A binder at this site on a Desulfobacterales nuclease has to solve a mixed chemical problem. The helical surface presents a tryptophan, a proline and an isoleucine among charged side chains, with a loop running alongside. Covering the nonpolar groups is favorable, but any charge shut away from water in the process needs a polar partner.

Target sequence: MTMRIRNDTPPEAWEQERVFDWIRGNEDQYPKLQLAYSTLNGVKLSPGLSVKMKRQGNKRGVPDIVLPARSGSGEYSGLYLELKRIKGGKVSKEQKEYISRLREENYCAEVVKGHKEAIARIKRYLAA

Starting nanobody (VHH): EVQLVESGGGLVQPGGSLRLSCTTSTSLSSIYAVGWYRQAPGKQRELVASIKRDGDTYYADSMKGRFTISRDNARNTVFLEMNNLTTEDTAVYYCNAFAYVRGRGGQFYWGQGTQVTVSS

Folding the sequences together gives this model.
Amino acid sequence: MTMRIRNDTPPEAWEQERVFDWIRGNEDQYPKLQLAYSTLNGVKLSPGLSVKMKRQGNKRGVPDIVLPARSGSGEYSGLYLELKRIKGGKVSKEQKEYISRLREENYCAEVVKGHKEAIARIKRYLAA
Amino acid sequence: EVQLVESGGGLVQPGGSLRLSCTTSTSLSSIYAVGWYRQAPGKQRELVASIKRDGDTYYADSMKGRFTISRDNARNTVFLEMNNLTTEDTAVYYCNAFAYVRGRGGQFYWGQGTQVTVSS
């Protein structure tokens, strides 16, 4: 199996794969993980495709990982994670604004650095 | 283009040990991360362990304590030491790498796999 990705794939893609490896490996123990998905936010698109996807609702600044399930306590109805590489990752203005808006709607939304931090945060969300 | 060659698979009795090798066609020091996955018949491919260029390791929860991932830059090889094997460890084991390639950026690569069979 050979995976071909455009020439500017960032290290966050590798980190994100580790998160979803963990998610898939733990769905039996935590059935809510079956609802988790990723956005296309980190995928570089040609200009024509970019316009098409925007017209179809793709948005800049949306977090990479979405878990649309209630927290362990039931207080929150979703967790949104912006996944950054451990070194050198930057959070854009659009990302910060989107996270702020999610929190105003009473979702958990956070920036996490690397897959270990992301997994730990998901575990806390499901337990709390 | 990075090529990955797995070796070291085979038949082993329960309780036994094996060491898998993944040899890379390019300098291992230029590869961001290498991981081992496995796929048993009828099951989804699952992560076993991974190791980054800086030596940082990650293990799937079910593998902790039995499996050890390591790297040898001089041989361009990543190893998976598997101990106390059970029949549940029977699978094809795949090496996966994420590497930066000039002119192409970060790319994912897979090896062809090596069969591990644990049977009495």

Every structure here was computed, and every change in binding reflects how a prediction rated that variant's interface, with nothing measured. Numbering is sequential along each chain and follows no antibody scheme.

In the starting model, the binder's Tyr32, Ala33, Lys52, Phe98 and Phe108 surrounded target Trp14, while its Tyr32, Phe98 and Tyr100 covered target Pro11. Binder Tyr58 lay against target His115 and Ile119. Salt bridges joined binder Lys52 to target Glu15 and binder Asp56 to target Lys116. This sequence was the first running best, and each substitution was made on whichever design held that place.

Y100N yielded a binder predicted to grip the target far less firmly than the running best. Tyr100, in the binder's CDR3, had rested on target Pro11, but the asparagine design could not be placed reliably, so its contacts were unknown. A short polar amide is plausibly a poor cover for a nonpolar proline ring. Tyrosine stayed.

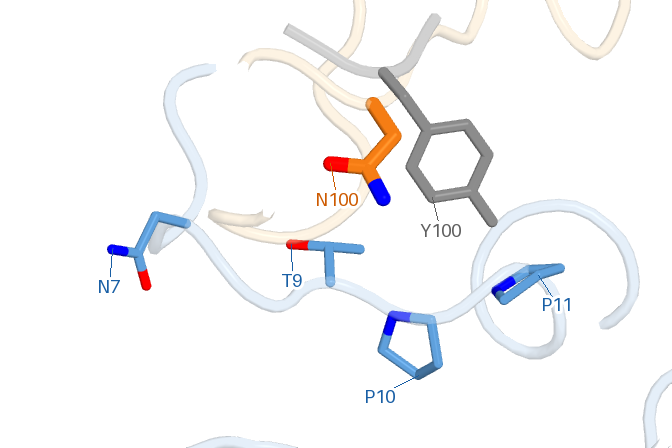
Y100N laid onto the earlier design's pose, with the old side chain gray, the new one orange and target Asn7, Thr9, Pro10 and Pro11 blue. Here and below, any dashes link polar atoms that lie close in one sampled model; the text counts only contacts that most of the models share.

The predicted verdict on Y100R was that binding worsened greatly. Again, a model with tyrosine against target Pro11 gave way to one with no trustworthy arrangement. Arginine has plenty of reach, so the two results together suggested that a strongly polar side chain was the difficulty, whatever its length. The substitution was dropped.

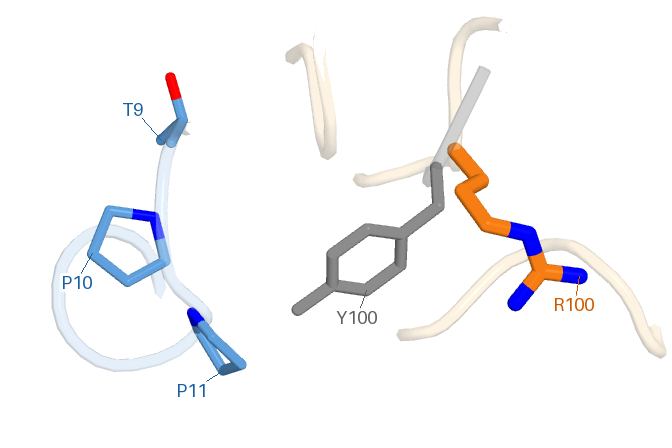
Y100R superimposed on the earlier design's pose, beside target Thr9, Pro10 and Pro11.

G105S, set against the running best, was about equivalent in computed binding. Gly105 in CDR3 had no consistent contact, whereas serine leaned on target Asp8. The binder shifted, and its Gly106 formed a main-chain hydrogen bond with the backbone of target Thr9. Binder Arg104 also came up against target Arg85, and repulsion between those positive charges may have offset the gains. Glycine was retained.

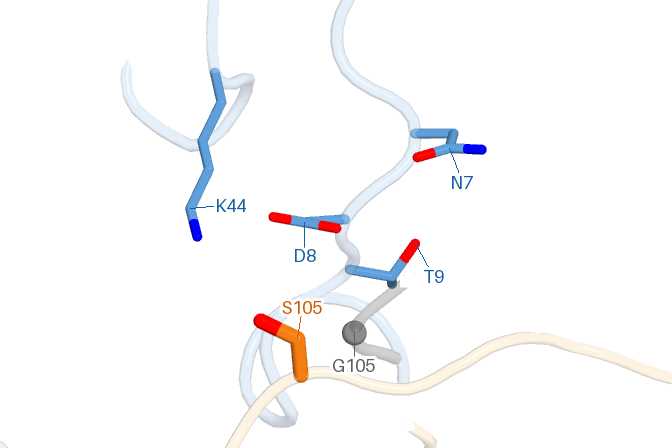
G105S with target Asn7, Asp8, Thr9 and Lys44.

Y58F appeared to improve predicted binding by a large margin. Phenylalanine at this CDR2 position preserved the tyrosine's packing against target His115 and Ile119 and also met target Arg18. The hydroxyl had shown no hydrogen bond to the target, so removing it may have let the ring settle without the cost of stripping water from a polar group.

Elsewhere, binder Asp61 gained a hydrogen bond to target Asn26, and the backbone of binder Gly106 bonded to target Asp8 and Thr9, while binder Tyr37 lost its bond to target Asp21. Some of the benefit could therefore have come from adjustments across the interface. This design became the running best.

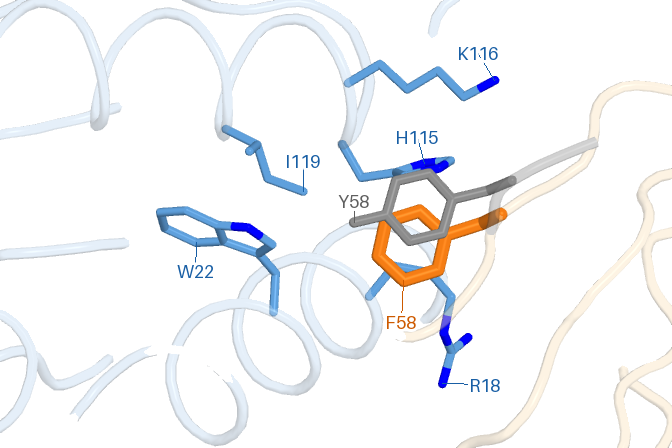
Y58F among target Arg18, Trp22, His115, Lys116 and Ile119.

F98Y gave a binder expected to hold the target less firmly than the new running best. Phe98 in CDR3 had lain against target Thr9, Pro11 and Trp14. Tyrosine kept Thr9 and Trp14 and hydrogen bonded to the Thr9 backbone, but it gave up Pro11, and binder Gln107 lost a hydrogen bond to target Asn7. The new bond apparently did not repay the cost of accommodating the hydroxyl, and the substitution was discarded.

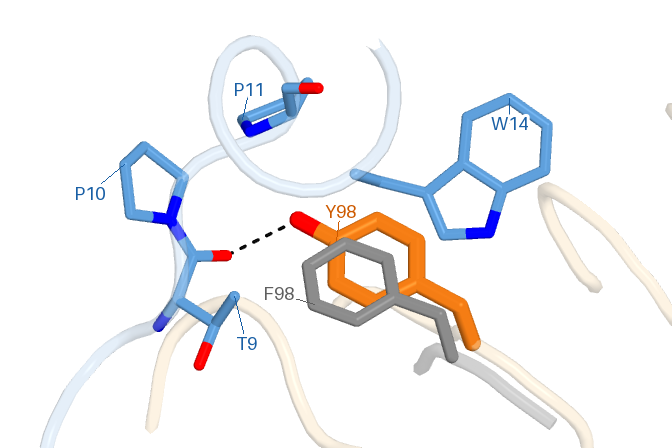
F98Y next to target Thr9, Pro10, Pro11 and Trp14.

For A33W, the computed verdict was much worse binding. The methyl group of Ala33, in CDR1, had sat directly against target Trp14, and with tryptophan there no dependable complex emerged. The likeliest reading was that a bulky indole had no room in a space already bounded by the target's own. Alanine remained.

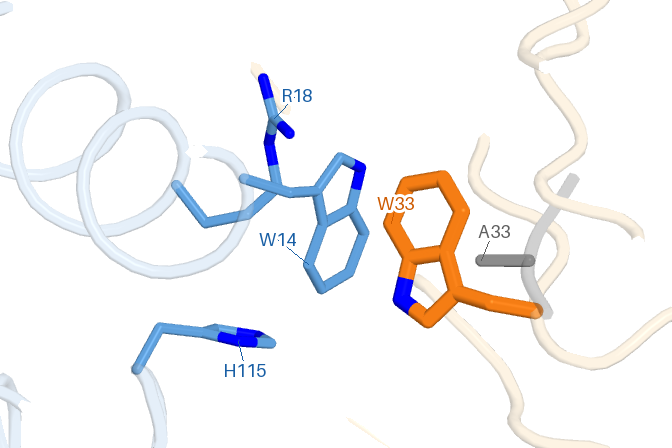
A33W with target Trp14, Arg18 and His115.

Y32F came out roughly level with the running best in predicted binding. Tyr32 in CDR1 had touched target Pro11 and Trp14 and hydrogen bonded to target Glu15. Phenylalanine retained only the Trp14 contact, and the bond from binder Gln107 to target Asn7 also disappeared. That so little changed suggested that the ring against Trp14 mattered more than the hydroxyl. The design was not carried forward.

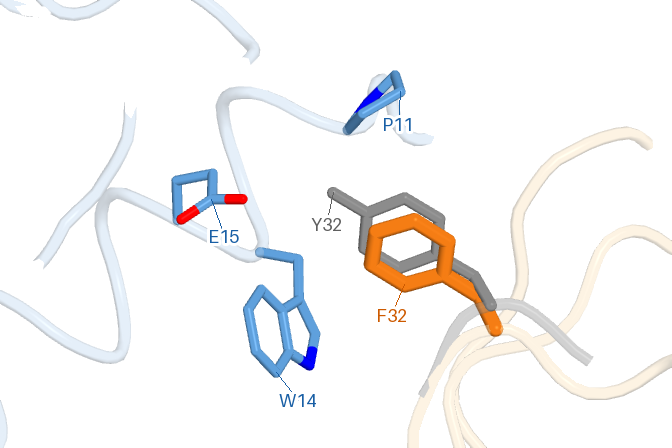
Y32F beside target Pro11, Trp14 and Glu15.

G35A appeared to have no real effect on modelled binding. Neither glycine nor alanine at this CDR1 position made a lasting contact with the target. Binder Tyr37 regained its hydrogen bond to target Asp21 and packed against it, but this brought no clear benefit, and the running best was unchanged.

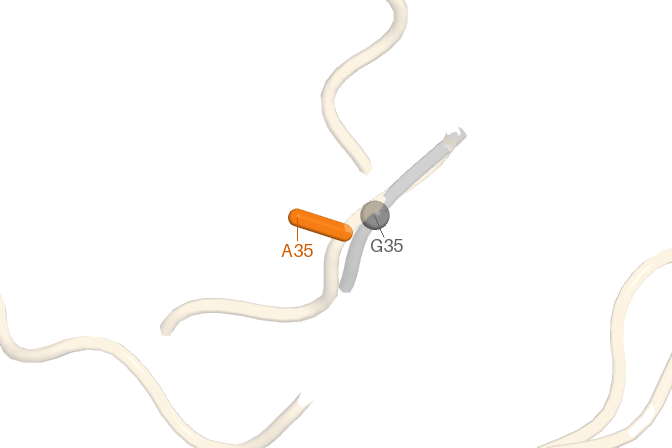
G35A in the binder, with no target residue near enough to be drawn.

Y32M produced a binder with a far weaker predicted grip than the running best. The tyrosine's contacts with target Pro11, Trp14 and Glu15 could not be compared with new ones, because the placement became too uncertain. Since phenylalanine had been tolerated, loss of the hydroxyl was an unlikely explanation. More probably, a flexible chain could not replace a flat, rigid ring against Trp14. Tyr32 stayed in the binder.

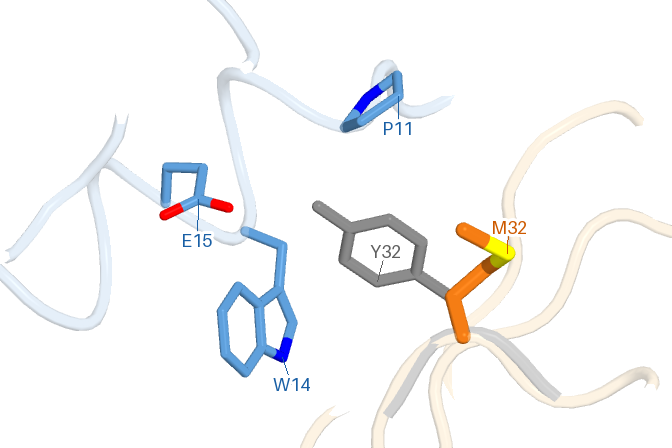
Y32M laid onto the earlier design's pose, near target Pro11, Trp14 and Glu15.

With F98V, predicted binding worsened sharply. Phenylalanine had spanned target Thr9, Pro11 and Trp14, while the valine design found no convincing position on the target. Valine is nonpolar, but it is short and branches close to the backbone, so it may have left a gap in the middle of the interface. It was not kept.

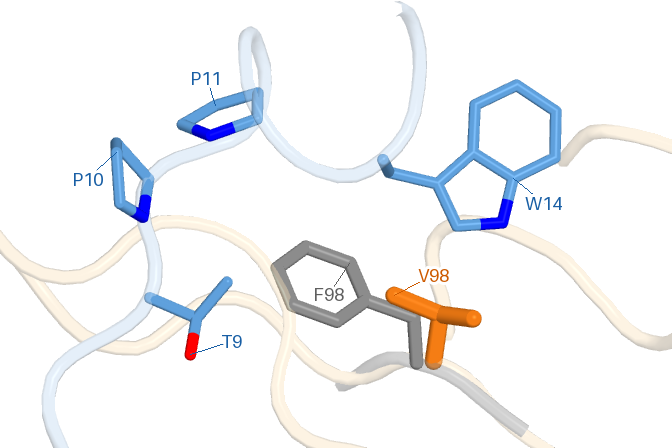
F98V overlaid on the earlier design's pose, with target Thr9, Pro10, Pro11 and Trp14.

F98W versus the running best was computed to be far weaker. This design also lacked a reliable complex, so nothing showed whether tryptophan could reproduce the phenylalanine's packing on target Thr9, Pro11 and Trp14. Taken with the tyrosine result, it suggested that the space had little allowance for anything larger than phenylalanine. The running best stood.

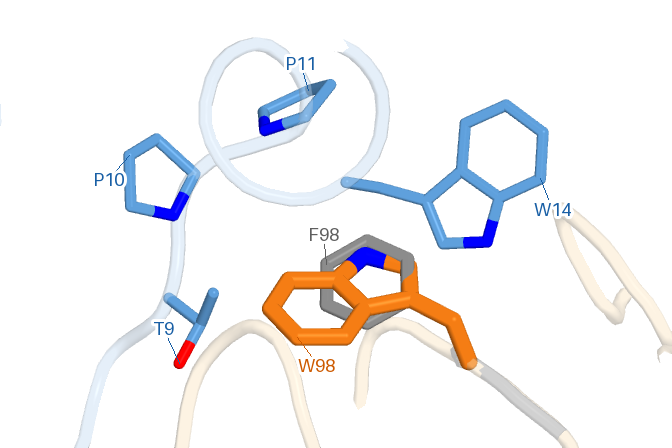
F98W placed on the earlier design's pose, with target Thr9, Pro10, Pro11 and Trp14.

A33G appeared to improve binding in the prediction. Alanine had pressed against target Trp14, whereas glycine only grazed it. Binder Tyr32 now packed against target Glu15, and binder Tyr37 both touched and hydrogen bonded to target Asp21. In exchange, binder Phe58 left target Arg18, binder Asp61 lost its bond to target Asn26, and binder Tyr100 eased off target Pro11.

Those mixed changes did not explain the gain by themselves. One possibility was that removing the methyl group let target Trp14 sit more comfortably among the surrounding binder residues. The running best became Y58F/A33G.

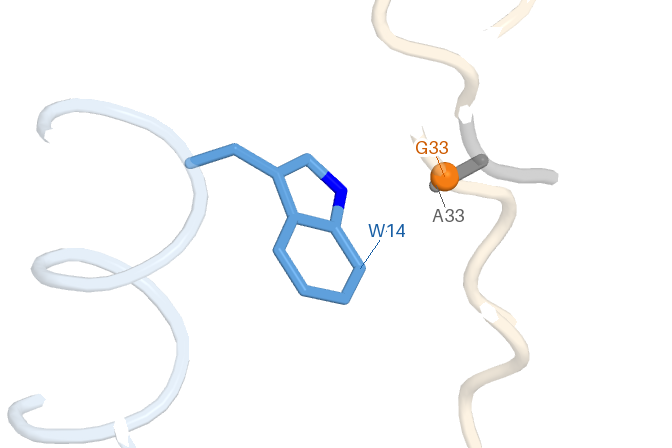
A33G beside target Trp14.

G106S yielded a binder predicted to hold on about as firmly as that design. Serine at this CDR3 position preserved the glycine's main-chain hydrogen bond with target Thr9 and added further backbone bonding to the same residue. Meanwhile, binder Tyr32 stopped packing on target Glu15, and binder Gln107 lost a bond to the backbone of target Asn7. The changes seemed to cancel, and glycine stayed.

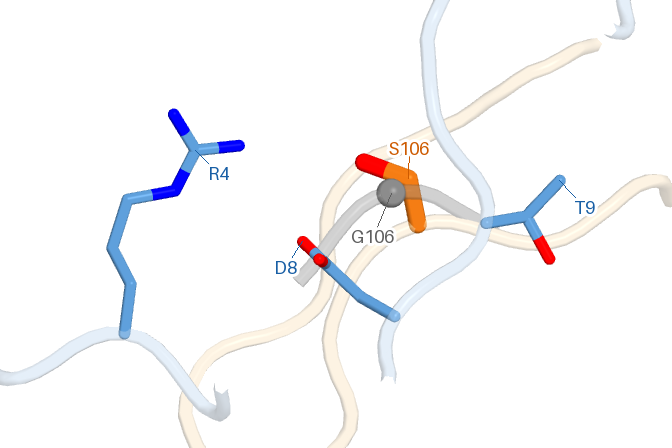
G106S with target Arg4, Asp8 and Thr9.

The verdict on G33M was a large drop in predicted binding. Glycine had made only glancing contact with target Trp14, and methionine left the binder without a credible placement. Both large residues tried here had now fared badly, while glycine had beaten alanine, a trend consistent with Trp14 needing the room. Binder Gly33 was retained.

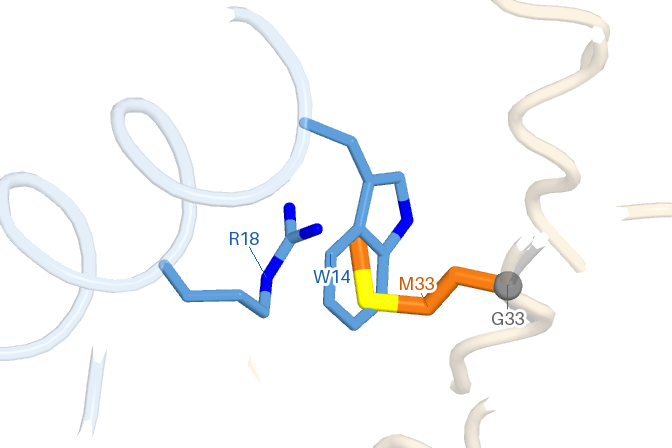
G33M laid onto the earlier design's pose, near target Trp14 and Arg18.

Y100M, compared with the running best, was about equivalent in modelled binding. By this stage binder Tyr100 only brushed target Pro11, and methionine made no persistent contact. Binder Phe98 picked up target Pro10, while binder Gln107 lost its bond to the backbone of target Asn7. Methionine's nonpolar character might explain why it was tolerated when asparagine and arginine were not. However, those had been tried when the tyrosine was more engaged, so the comparison was imperfect. Tyrosine stayed.

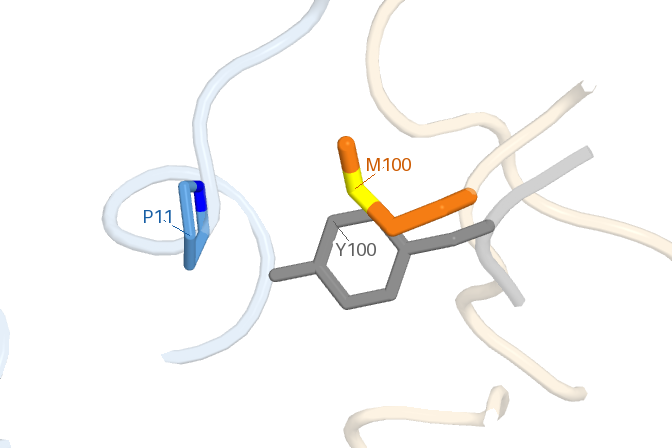
Y100M near target Pro11.

F98L appeared to strengthen computed binding. Leucine kept the packing against target Thr9 and Trp14 and let go of Pro11. Around it, CDR3 engaged target Thr9 more closely: binder Tyr100 hydrogen bonded to its backbone, the main chain of binder Gly106 gained a bond to it, and binder Phe108 packed against it.

Leucine reaches further than valine and is less bulky than the aromatics, so it may have filled the space while letting its neighbors close in. The position evidently did not require a ring. The running best became Y58F/A33G/F98L.

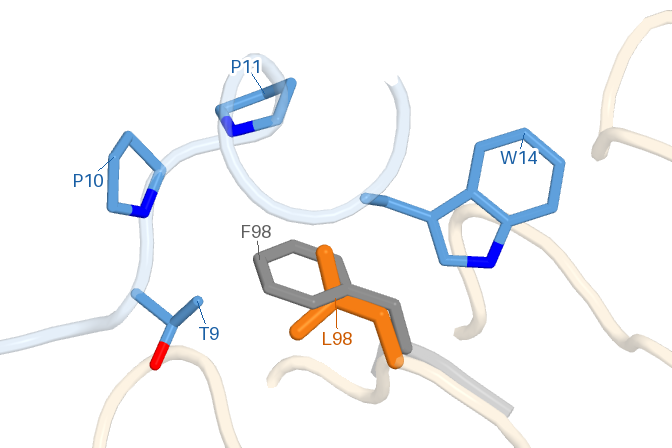
F98L among target Thr9, Pro10, Pro11 and Trp14.

R104H gave a binder expected to grip about as firmly as the running best. Arg104 in CDR3 had just skimmed target Asp8, and histidine made similarly faint contact with target Arg6 and Asn7. Neither side chain seemed to contribute much at this edge of the interface, and arginine was kept.

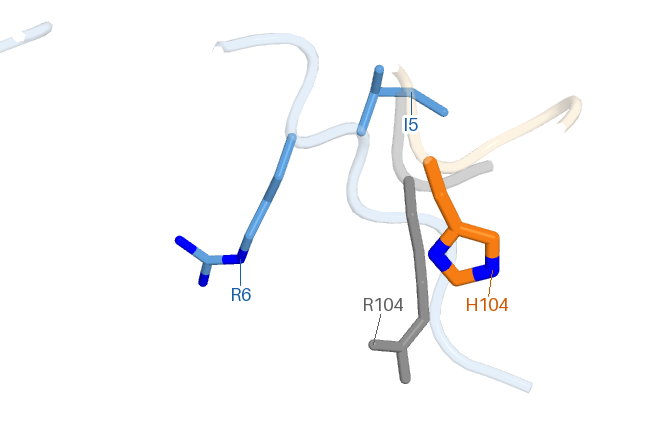
R104H with target Ile5 and Arg6.

The best design overall was A33G/Y58F/F98L. It was predicted to bind far better than the starting nanobody, and its interface was modelled with confidence.

Final sequence: EVQLVESGGGLVQPGGSLRLSCTTSTSLSSIYGVGWYRQAPGKQRELVASIKRDGDTFYADSMKGRFTISRDNARNTVFLEMNNLTTEDTAVYYCNALAYVRGRGGQFYWGQGTQVTVSS

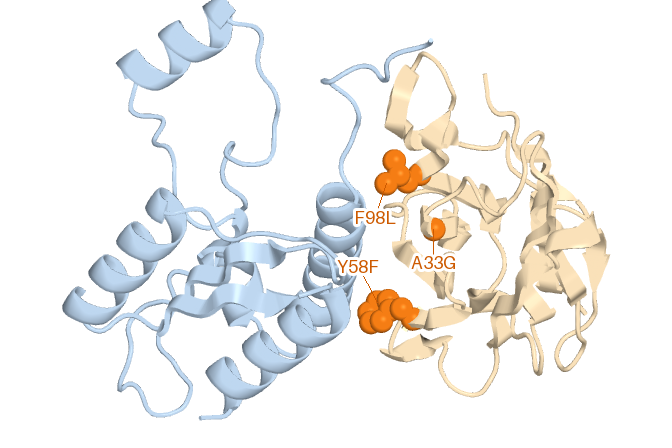
The whole final complex, with the target pale blue, the binder pale orange and the A33G/Y58F/F98L positions marked as orange spheres.

For this target, the predictions favored a close but uncrowded fit around its Trp14. On the binder, that meant an aromatic ring at position 32, glycine at 33 and a medium-sized nonpolar leucine at 98, supported by Ser50, Lys52 and Phe108. At binder position 58 they preferred phenylalanine to tyrosine, with the ring finishing against target Trp22, His115, Lys116 and Ile119. Along the target's loop, binder Tyr100 covered Pro11 and, together with the binder's Gly106 backbone, hydrogen bonded to Thr9.

The final model also gave nearby charges their partners: binder Lys52 for target Glu15, binder Asp56 for target Lys116, and binder Tyr37 for target Arg18 and Asp21. Those binder residues were never substituted, so their value was inferred from contacts alone.

The predictions argued against bulk at binder position 33, losing the ring at 32, valine or the larger aromatics at 98, and strongly polar residues at 100. The substitutions tried at 35 and 104 to 106 made little difference. Overall, they favored adjusting side-chain size and polarity at the nonpolar contacts, since an extra hydrogen bond often came with no predicted gain.